The target is tRNA(adenine(34)) deaminase from Basidiomycota.

Target sequence: MNKAVYISPEDQASDDLAWMREALYMAEEALQNGEVPVGCVFVKNGQAIARARNRTNEWRNATLHAELEAIDHLLPYNPPPLSSITLYVTVEPCVMCASALRQVGIGRVVYGCGNDRFGGCGSVLDVSTSDMLDTNPAFEAVGGYLREEAIMLLRRFYMSENQNAPNPKKKATRVLKTDIPPPPSGTASAATSRSASAAPTPTPAPKFPLPIGGTLASTPRPLTPQ

Starting minibinder sequence: DRLLIELDIEKDDEDEPNSDEEKELIREAWKDAVEKLKEAIKKNDEDNVVIFGTFEYDFKNSKGRPLFVIIIFIYTRRRQ

This is the structural model for those sequences.
């Protein structure tokens, strides 16, 4: 069973860290706008070609749609496969996002913290390297880049969301936990096989108009005990 | 060939992270769903096919709390 791969800080390339800082900047913007703090940057040849943050107030796990929104914006100008493109994202892609990234042939994914609920790059399921997806190449996915910062952004959001919820579960007060356990899987050095991500100082990429393409039939069914 | 995957999880406390036990149950559901999808793909070797698979799993953890796992696949093959 595959497990998430985390790179120890001493093995993290400085240009990967610089791009992850850019993704964190987007996540901080989402937090300031009352959205789940997920941010991402797509990088090709040392240049940011797309940036996104969580913008949706939709009710379900749409909070992990930052990657999908960015893909829809960049595809008209960057036809698949996206093998020369690295995604930097503050939170491990969910299963749906990981399957979309694999379908478009993403070259590499670098993430901050794991996604314990829906993680598709090893935390829950490993869509990125699963052999059942033999129609699309596996992609490298590595985490641990500014992981503590990414976790703290999520914690700040959920602390404030609980205070604003219509029916919050009450304890006397909520305390922001600052203790961060080590990553759940062993650390590996993978910096030697990264895609080219060169200069860290690009101007912000312009945002492109939406459309959402493709058909994904999602038919939620009422639960019935069987 | 294209494969899109959606995972949905329903449990009593939607705000809690998945425990290690819950993650293993989800991985068990995944293995079963993948095997069934592979068999459906083999049985449907036509040049143009769409397979829409919905797999539902009704688990209880060791404390008797429900965990419902829903895995949806959309597989498409187009050949000329």
């Amino acid at each position: 069973m595959n497990k998430a791969v985390y790179i120890s800080p001493e093995d993290q390339a400085s240009d990967d860290l610089a791009w992850m800082r850019e993704a964190l900047y987007m996540a901080e913007e989402a937090l300031q706008n009352g959205e789940v703090p997920v941010g991402c940057v797509f990088v090709k040849n040392g240049q940011a070609i797309a940036r996104a943050r969580n913008r949706t107030n939709e009710w379900r796990n749409a909070t992990l749609h930052a990657e999908l929104e960015a893909i829809d914006h960049l595809l008209p100008y960057n036809p698949p496969p996206l093998s020369s493109i690295t995604l930097y994202v503050t939170v491990e892609p969910c299963v749906m996002c990981a399957s979309a990234l694999r379908q478009v042939g993403i070259g590499r994914v670098v993430y901050g913290c794991g996604n314990d609920r829906f993680g598709g790059c090893g935390s829950v399921l490993d869509v990125s390297t699963s052999d059942m997806l033999d129609t699309n190449p596996a992609f490298e996915a590595v985490g641990g880049y500014l992981r503590e910062e990414a976790i703290m952004l999520l914690r700040r959001f959920y602390m404030s969301e609980n205070q604003n919820a219509p029916n919050p579960k009450k304890k006397a007060t909520r305390v922001l936990k600052t203790d961060i356990p080590p990553p759940p899987s062993g650390t590996a050095s993978a910096a030697t096989s990264r895609s080219a991500s060169a200069a860290p100082t690009p101007t912000p990429a312009p945002k492109f108009p939406l459309p959402i393409g493709g058909t994904l039939a999602s038919t939620p069914r009422p639960l019935t005990p069987q | 060939d294209r494969l899109l995957i959606e995972l949905d999880i329903e449990k009593d406390d939607e705000d809690e992270p998945n425990s290690d036990e819950e993650k293993e149950l989800i991985r068990e559901a995944w293995k079963d769903a993948v095997e069934k999808l592979k068999e459906a793909i083999k049985k449907n070797d036509e040049d143009n096919v769409v397979i829409f698979g919905t797999f539902e799993y009704d688990f209880k953890n060791s404390k008797g709390r429900p965990l419902f796992v829903i895995i949806i696949f959309i597989y498409t093959r187009r050949r000329q």

All structures and binding outcomes described here come from prediction, and none has been measured.

What happens when the starting binder, the first baseline, takes I9→W and E24→M? The pair is predicted to weaken binding greatly. In the baseline, I9 on the first strand hydrogen-bonds through its backbone to target R117 and rests against target F118, while E24 on the helix only grazes target M1. The variant has no reliable placement on the target. Tryptophan may be too bulky for position 9, though neither edit is tested alone.

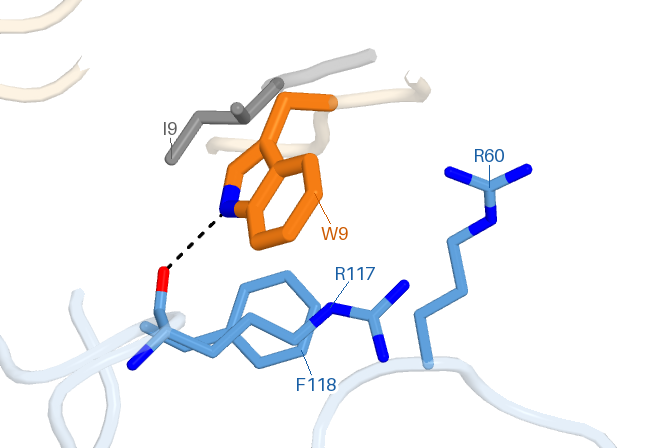
Binder edit I9→W near target R60, R117 and F118, with the old side chain in gray, the new one in orange and target residues in blue. These views use one predicted model apiece and draw its polar contacts as dashes; the text counts only contacts that most of the models share.

How does the binder fare with E6→Y, I26→L, F52→Q and F68→W? This set is predicted to be very harmful. Binder I26, on the helix, lies against target V124 and L125, and binder F52, on the second strand, meets target T219. Strand residues E6 and F68 have no stable target partner. The variant cannot be placed with confidence, perhaps because reshaping one hydrophobic contact and making another polar spoils the fit.

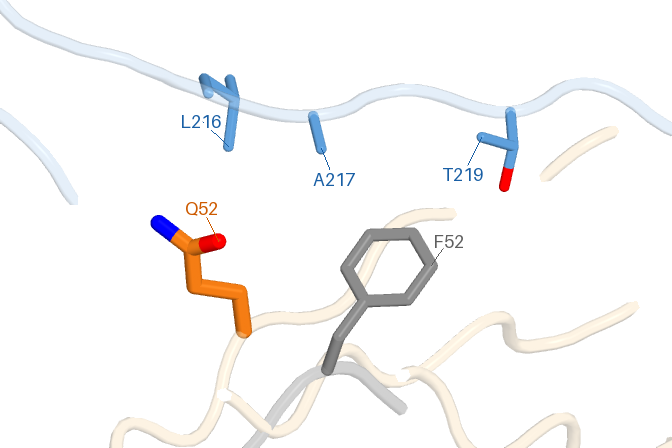
Binder edit F52→Q, overlaid on the baseline pose, near target L216, A217 and T219.

What do the loop edits N18→L and E46→D do? They are predicted to strengthen binding, and this variant becomes the baseline. Binder N18 lies against target R117 and hydrogen-bonds to the backbone of target D116 and R117. Leucine gives up those bonds but stays against R117 as the pose shifts, plausibly because it suits the nonpolar stem of arginine. Binder position 46 makes no lasting contact before or after, so L18 is the likelier contributor, although it is not isolated.

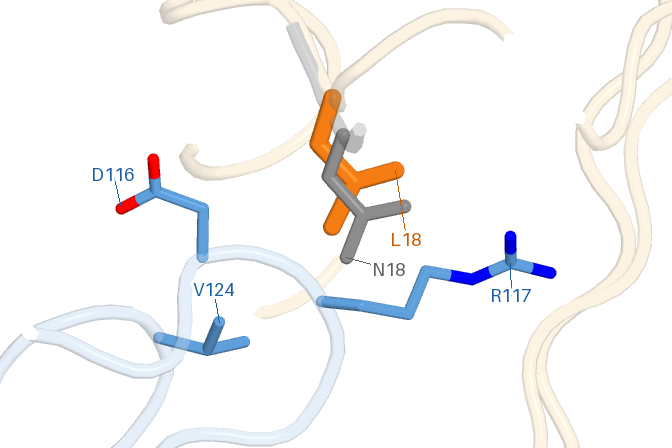
Binder edit N18→L beside target D116, R117 and V124.

What follows from L3→I and L4→H on the first strand, with W30→F and K38→F on the helix? Binding is predicted to weaken sharply. Binder L3 and W30 both press on target M132, and W30 also reaches target L125. Binder L4 only brushes target M96 and S99, as binder K38 does target D131. No dependable pose emerges for the variant. A smaller ring at 30 and different branching at 3 could loosen the hydrophobic cluster around M132.

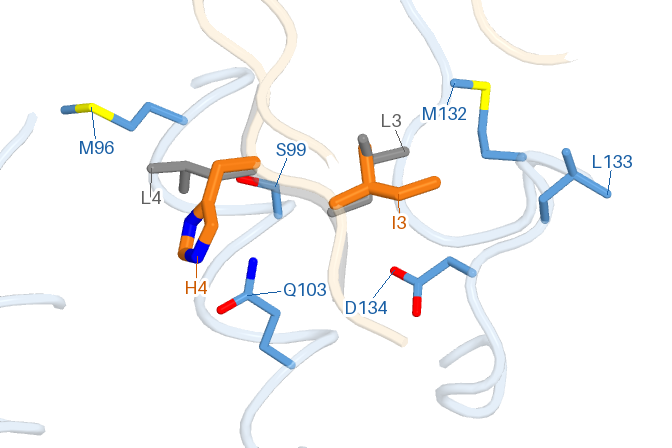
Binder edits L3→I and L4→H, overlaid on the baseline pose, near target M96, S99, M132 and L133.

Does it help or hurt to make E10→R and L18→K? The combination is predicted to be very harmful. Binder E10, on the first strand, skims target R117, and binder L18 sits against that same arginine. Both edits bring positive charge near a positive side chain, so repulsion is a reasonable explanation, but the variant's placement is too uncertain to show it.

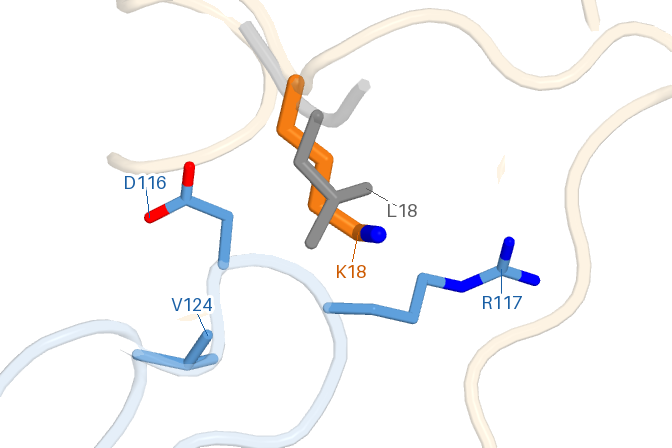
Binder edit L18→K, superimposed on the baseline pose, with target D116, R117 and V124.

What is the effect of I5→L on the first strand and E14→A in the following loop? They are predicted to weaken binding. Binder I5 nestles against target V95, S99 and V127, whereas leucine keeps only the packing and backbone hydrogen bond with S99. Alanine at 14 retains a backbone hydrogen bond to target R117 but cannot form glutamate's salt bridge. The pose shifts and binder W30 picks up target V127, apparently too little to make up for the losses.

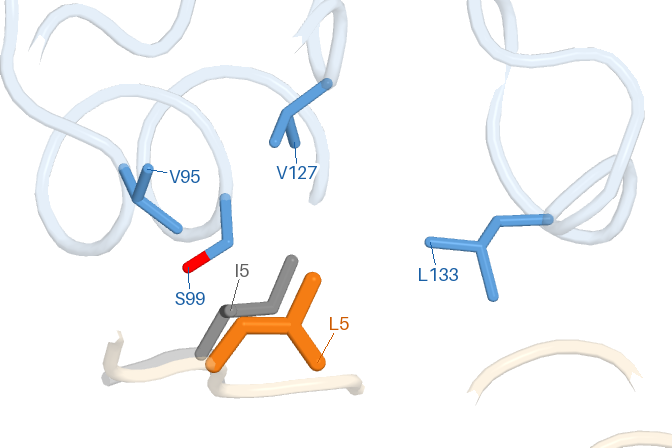
Binder edit I5→L near target V95, S99 and V127, with the old binder overlaid on the new pose.

How does a variant with L7→W, I9→E, E24→L and K38→E compare? It is predicted to weaken binding severely. On the baseline's first strand, L7 contacts target V95 and I9 contacts target F118. On its helix, E24 now hydrogen-bonds to the backbone of target M1, and K38 lies at the edge of target D131. The variant finds no convincing pose. Crowding at 7, a charge beside F118, the lost hydrogen bond and an acid near D131 are all possible causes.

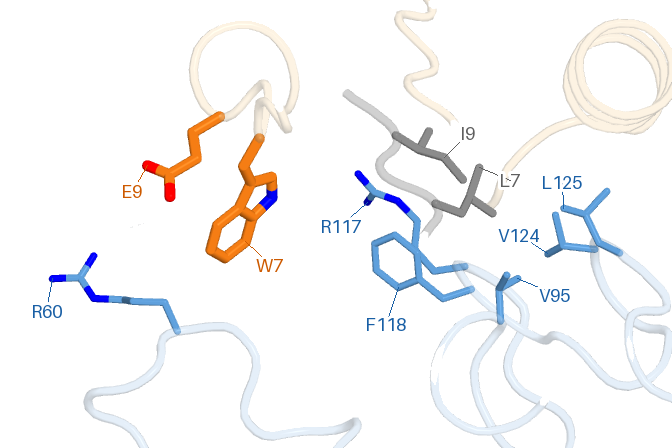
Binder edits L7→W and I9→E, overlaid on the baseline pose, near target V95, R117, F118 and L125.

What comes of D1→P at the binder's N-terminus together with L7→I? These edits are predicted to be harmful. Binder D1 rests on target T135, while proline only grazes target T135 and N136. Isoleucine at 7 still meets target V95, but the pose shifts: the backbone hydrogen bond to target S99 passes from binder I5 to binder L3, and I5 loses target V127. This suggests that keeping a local contact is not enough if the strand as a whole sits differently.

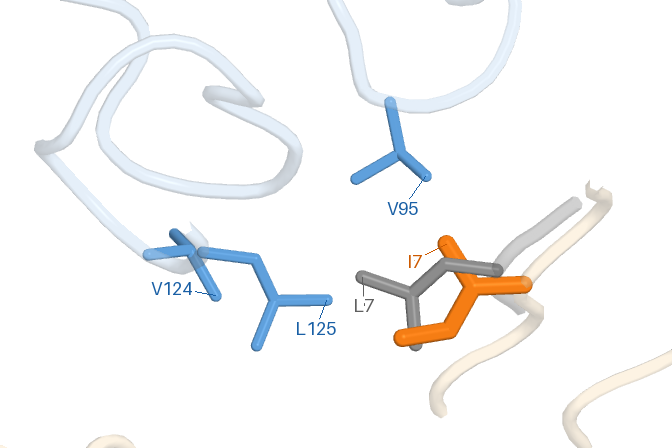
Binder edit L7→I beside target V95, V124 and L125.

What if the binder carries E14→W and I41→A? The result is predicted to be very harmful. Tryptophan lies against target R117 but makes neither the salt bridge nor the backbone hydrogen bond of binder E14. On the helix, alanine loses the faint contact of I41 with target L133, and the binder adopts a different pose. Together with the earlier alanine at 14, this points to a preference for an acid opposite R117, though each variant includes another edit.

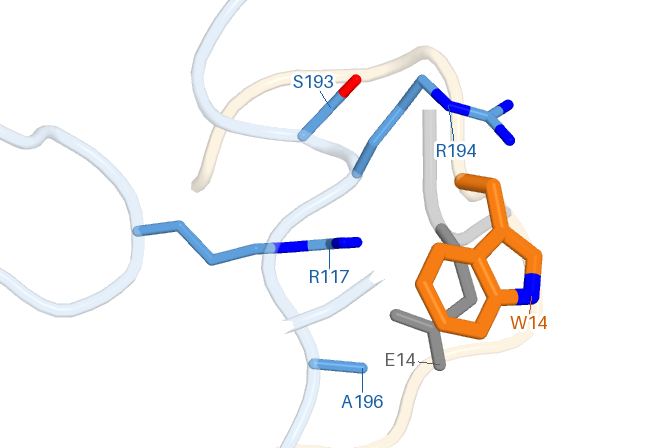
Binder edit E14→W near target R117, S193 and R194, with the old binder overlaid on the new pose.

Where do L18→F and R27→H lead? They are predicted to weaken binding. Phenylalanine at 18 keeps target R117 and adds target V124. On the helix, histidine stays against target M1 but loses the hydrogen bonds that the longer arginine makes to the backbone of target S123 and V124. As the pose shifts, binder I9 leaves target F118, and binder K23 loses its salt bridge to target D116. The added packing seems not to repay these losses.

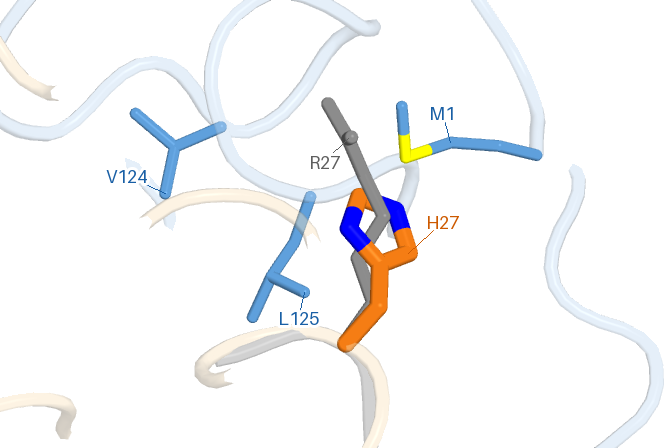
Binder edit R27→H near target M1, V124 and L125, with the old binder superimposed on the new pose.

How do E24→Q and K63→D affect the design? The pair is predicted to be harmful. The hydrogen bond from binder E24 to the backbone of target M1 fades to a glancing contact with glutamine, and the pose shifts. Binder loop position 63 has no steady partner in either form. A carboxylate may suit the target's N-terminus better than a neutral amide does, but an indirect effect of the charge reversal at 63 is also possible.

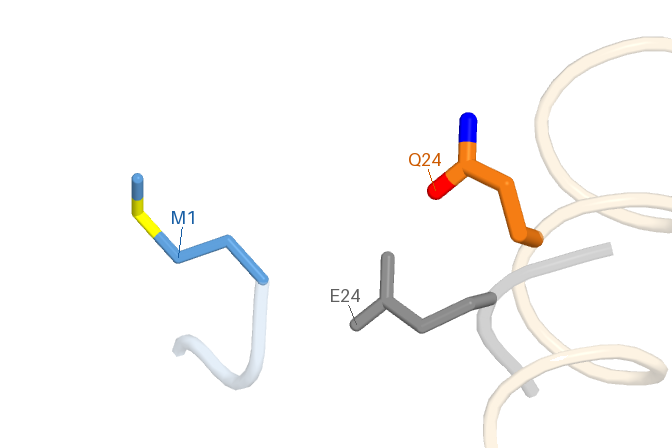
Binder edit E24→Q beside target M1.

What happens with L3→I, K31→R, V34→M and F73→N? Binding is predicted to weaken greatly. Binder L3 on the first strand, V34 on the helix and F73 on the third strand all converge on target M132, while binder K31 has no regular contact. The variant's position is unresolved. Altering so much of the methionine's surroundings probably disrupts that pocket, and replacing an aromatic ring with asparagine might also unsettle the binder's fold.

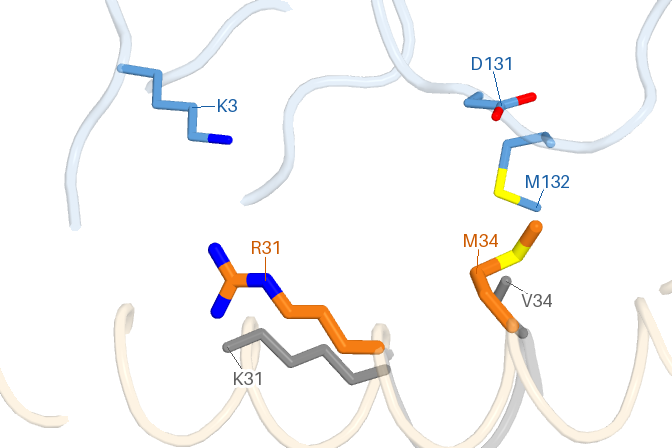
Binder edits V34→M and K31→R, overlaid on the baseline pose, near target K3, D131 and M132.

What does the set L18→E, E24→L, R27→Y and K38→W do? It is predicted to be highly harmful. The edits remove the leucine against target R117 and the side chains that hydrogen-bond to the backbone of target M1, S123 and V124, and they put a large ring near target D131. With no trustworthy pose, the cause stays open. Offering R117 another acid is evidently not enough to carry this combination.

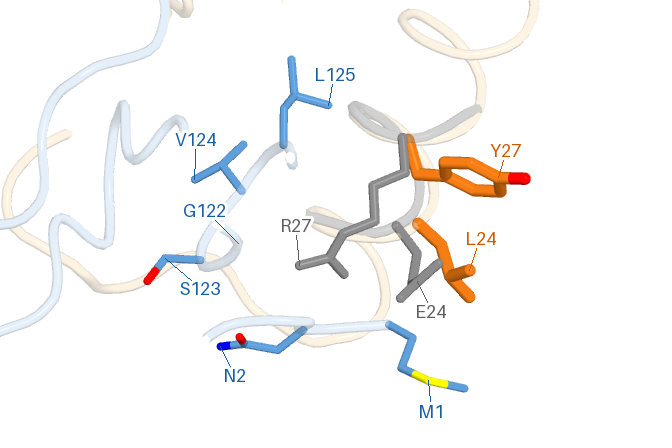
Binder edits R27→Y and E24→L, overlaid on the baseline pose, near target M1, N2, S123 and V124.

Is the design better or worse with D1→K and K38→L? These edits are predicted to weaken binding. Binder position 1 trades its packing against target T135 for a backbone hydrogen bond to target Q103. Binder position 38 exchanges a light touch on target D131 for an equally light one on target M132. The pose is different, and these small local changes do not clearly explain the result.

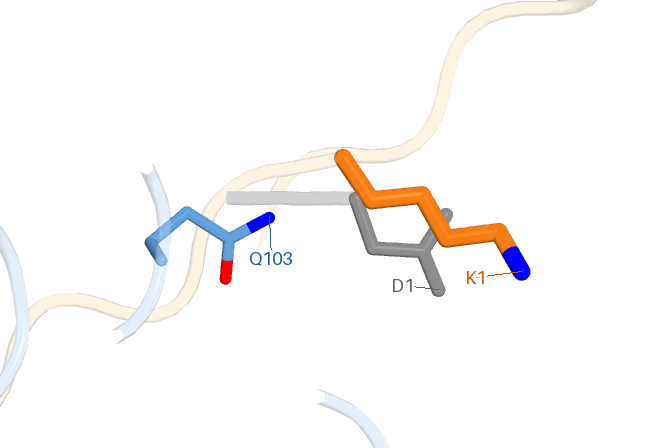
Binder edit D1→K beside target Q103, with the old binder overlaid on the new pose.

How does the first strand respond to L4→Q and L7→D? The edits are predicted to be very harmful. Binder L4 makes only marginal contact with target M96 and S99, but binder L7 lies against target V95. The variant cannot be reliably positioned. Burying a charged aspartate against valine would be costly, which makes position 7 the likelier culprit.

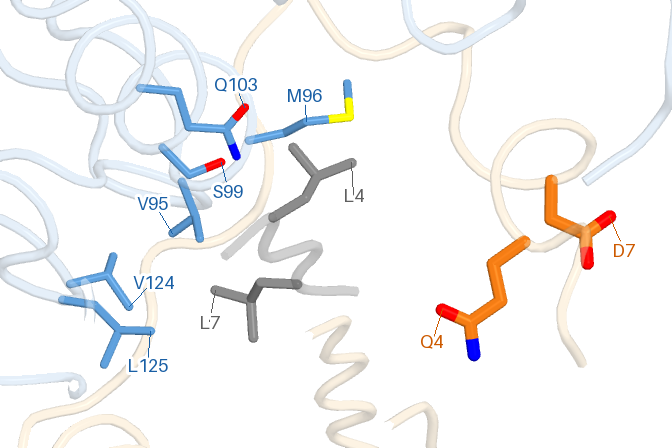
Binder edits L7→D and L4→Q, superimposed on the baseline pose, near target V95, M96, S99 and L125.

What results from R2→G and E6→Q on the first strand, with F68→R and Y75→F on the third? They are predicted to strengthen binding greatly, and the variant becomes the baseline. None of the replaced residues has a steady target contact in the previous baseline. Now binder Q6 lies against target M96 and binder G2 brushes target Q103 and N136, while binder R68 and F75 remain without partners. The pose shifts, bringing binder L4 onto target A100, binder L7 onto target F118 and binder I72 onto target F208. A neutral glutamine may be easier than glutamate to seat beside methionine, and glycine may let the strand settle, but no single edit can be credited.

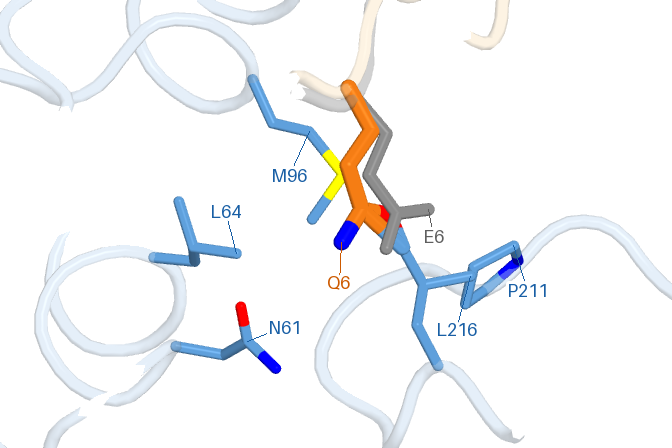
Binder edit E6→Q near target N61, L64, M96 and P211, with the old binder overlaid on the new pose.

That variant is the best design overall, carrying R2→G, E6→Q, N18→L, E46→D, F68→R and Y75→F. It is predicted to bind far better than the starting design, and its interface is modelled with confidence.

Final sequence: DGLLIQLDIEKDDEDEPLSDEEKELIREAWKDAVEKLKEAIKKNDDDNVVIFGTFEYDFKNSKGRPLRVIIIFIFTRRRQ

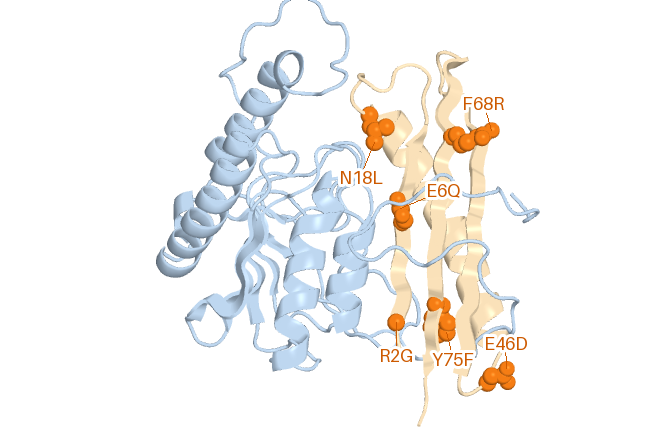
The whole final complex, with the target in pale blue, the binder in pale orange and the side chains that differ from the start as orange spheres.

The predictions favor a binder whose first strand combines backbone hydrogen bonds with closely fitted hydrophobic side chains. Binder I5 bonds to target M96 and S99 and packs among target V95, V127 and M132. Binder L7 covers target V95 and F118, binder I9 joins it at F118, and binder L4 meets target A100. Neutral Q6 suits target M96 in the best design. Binder L3, I26 and W30 extend the nonpolar surface over target V124, L125 and M132.

Around this core, the predictions favor specific polar partners: an acid at binder position 14 for target R117, lysine at 23 for target D116, glutamate at 24 for the backbone of target M1, and arginine at 27 for the backbone of target M1, S123 and V124. Leucine is the favored residue at binder position 18, against target R117.

The predictions disfavor variants that put charged or very bulky residues at binder positions 7 and 9, add positive charge near target R117, remove those polar partners or rebuild the pocket around target M132. Even swaps between leucine and isoleucine at the interface appear only in variants predicted to bind less well. Because every variant combines edits, these preferences for individual positions remain inferences.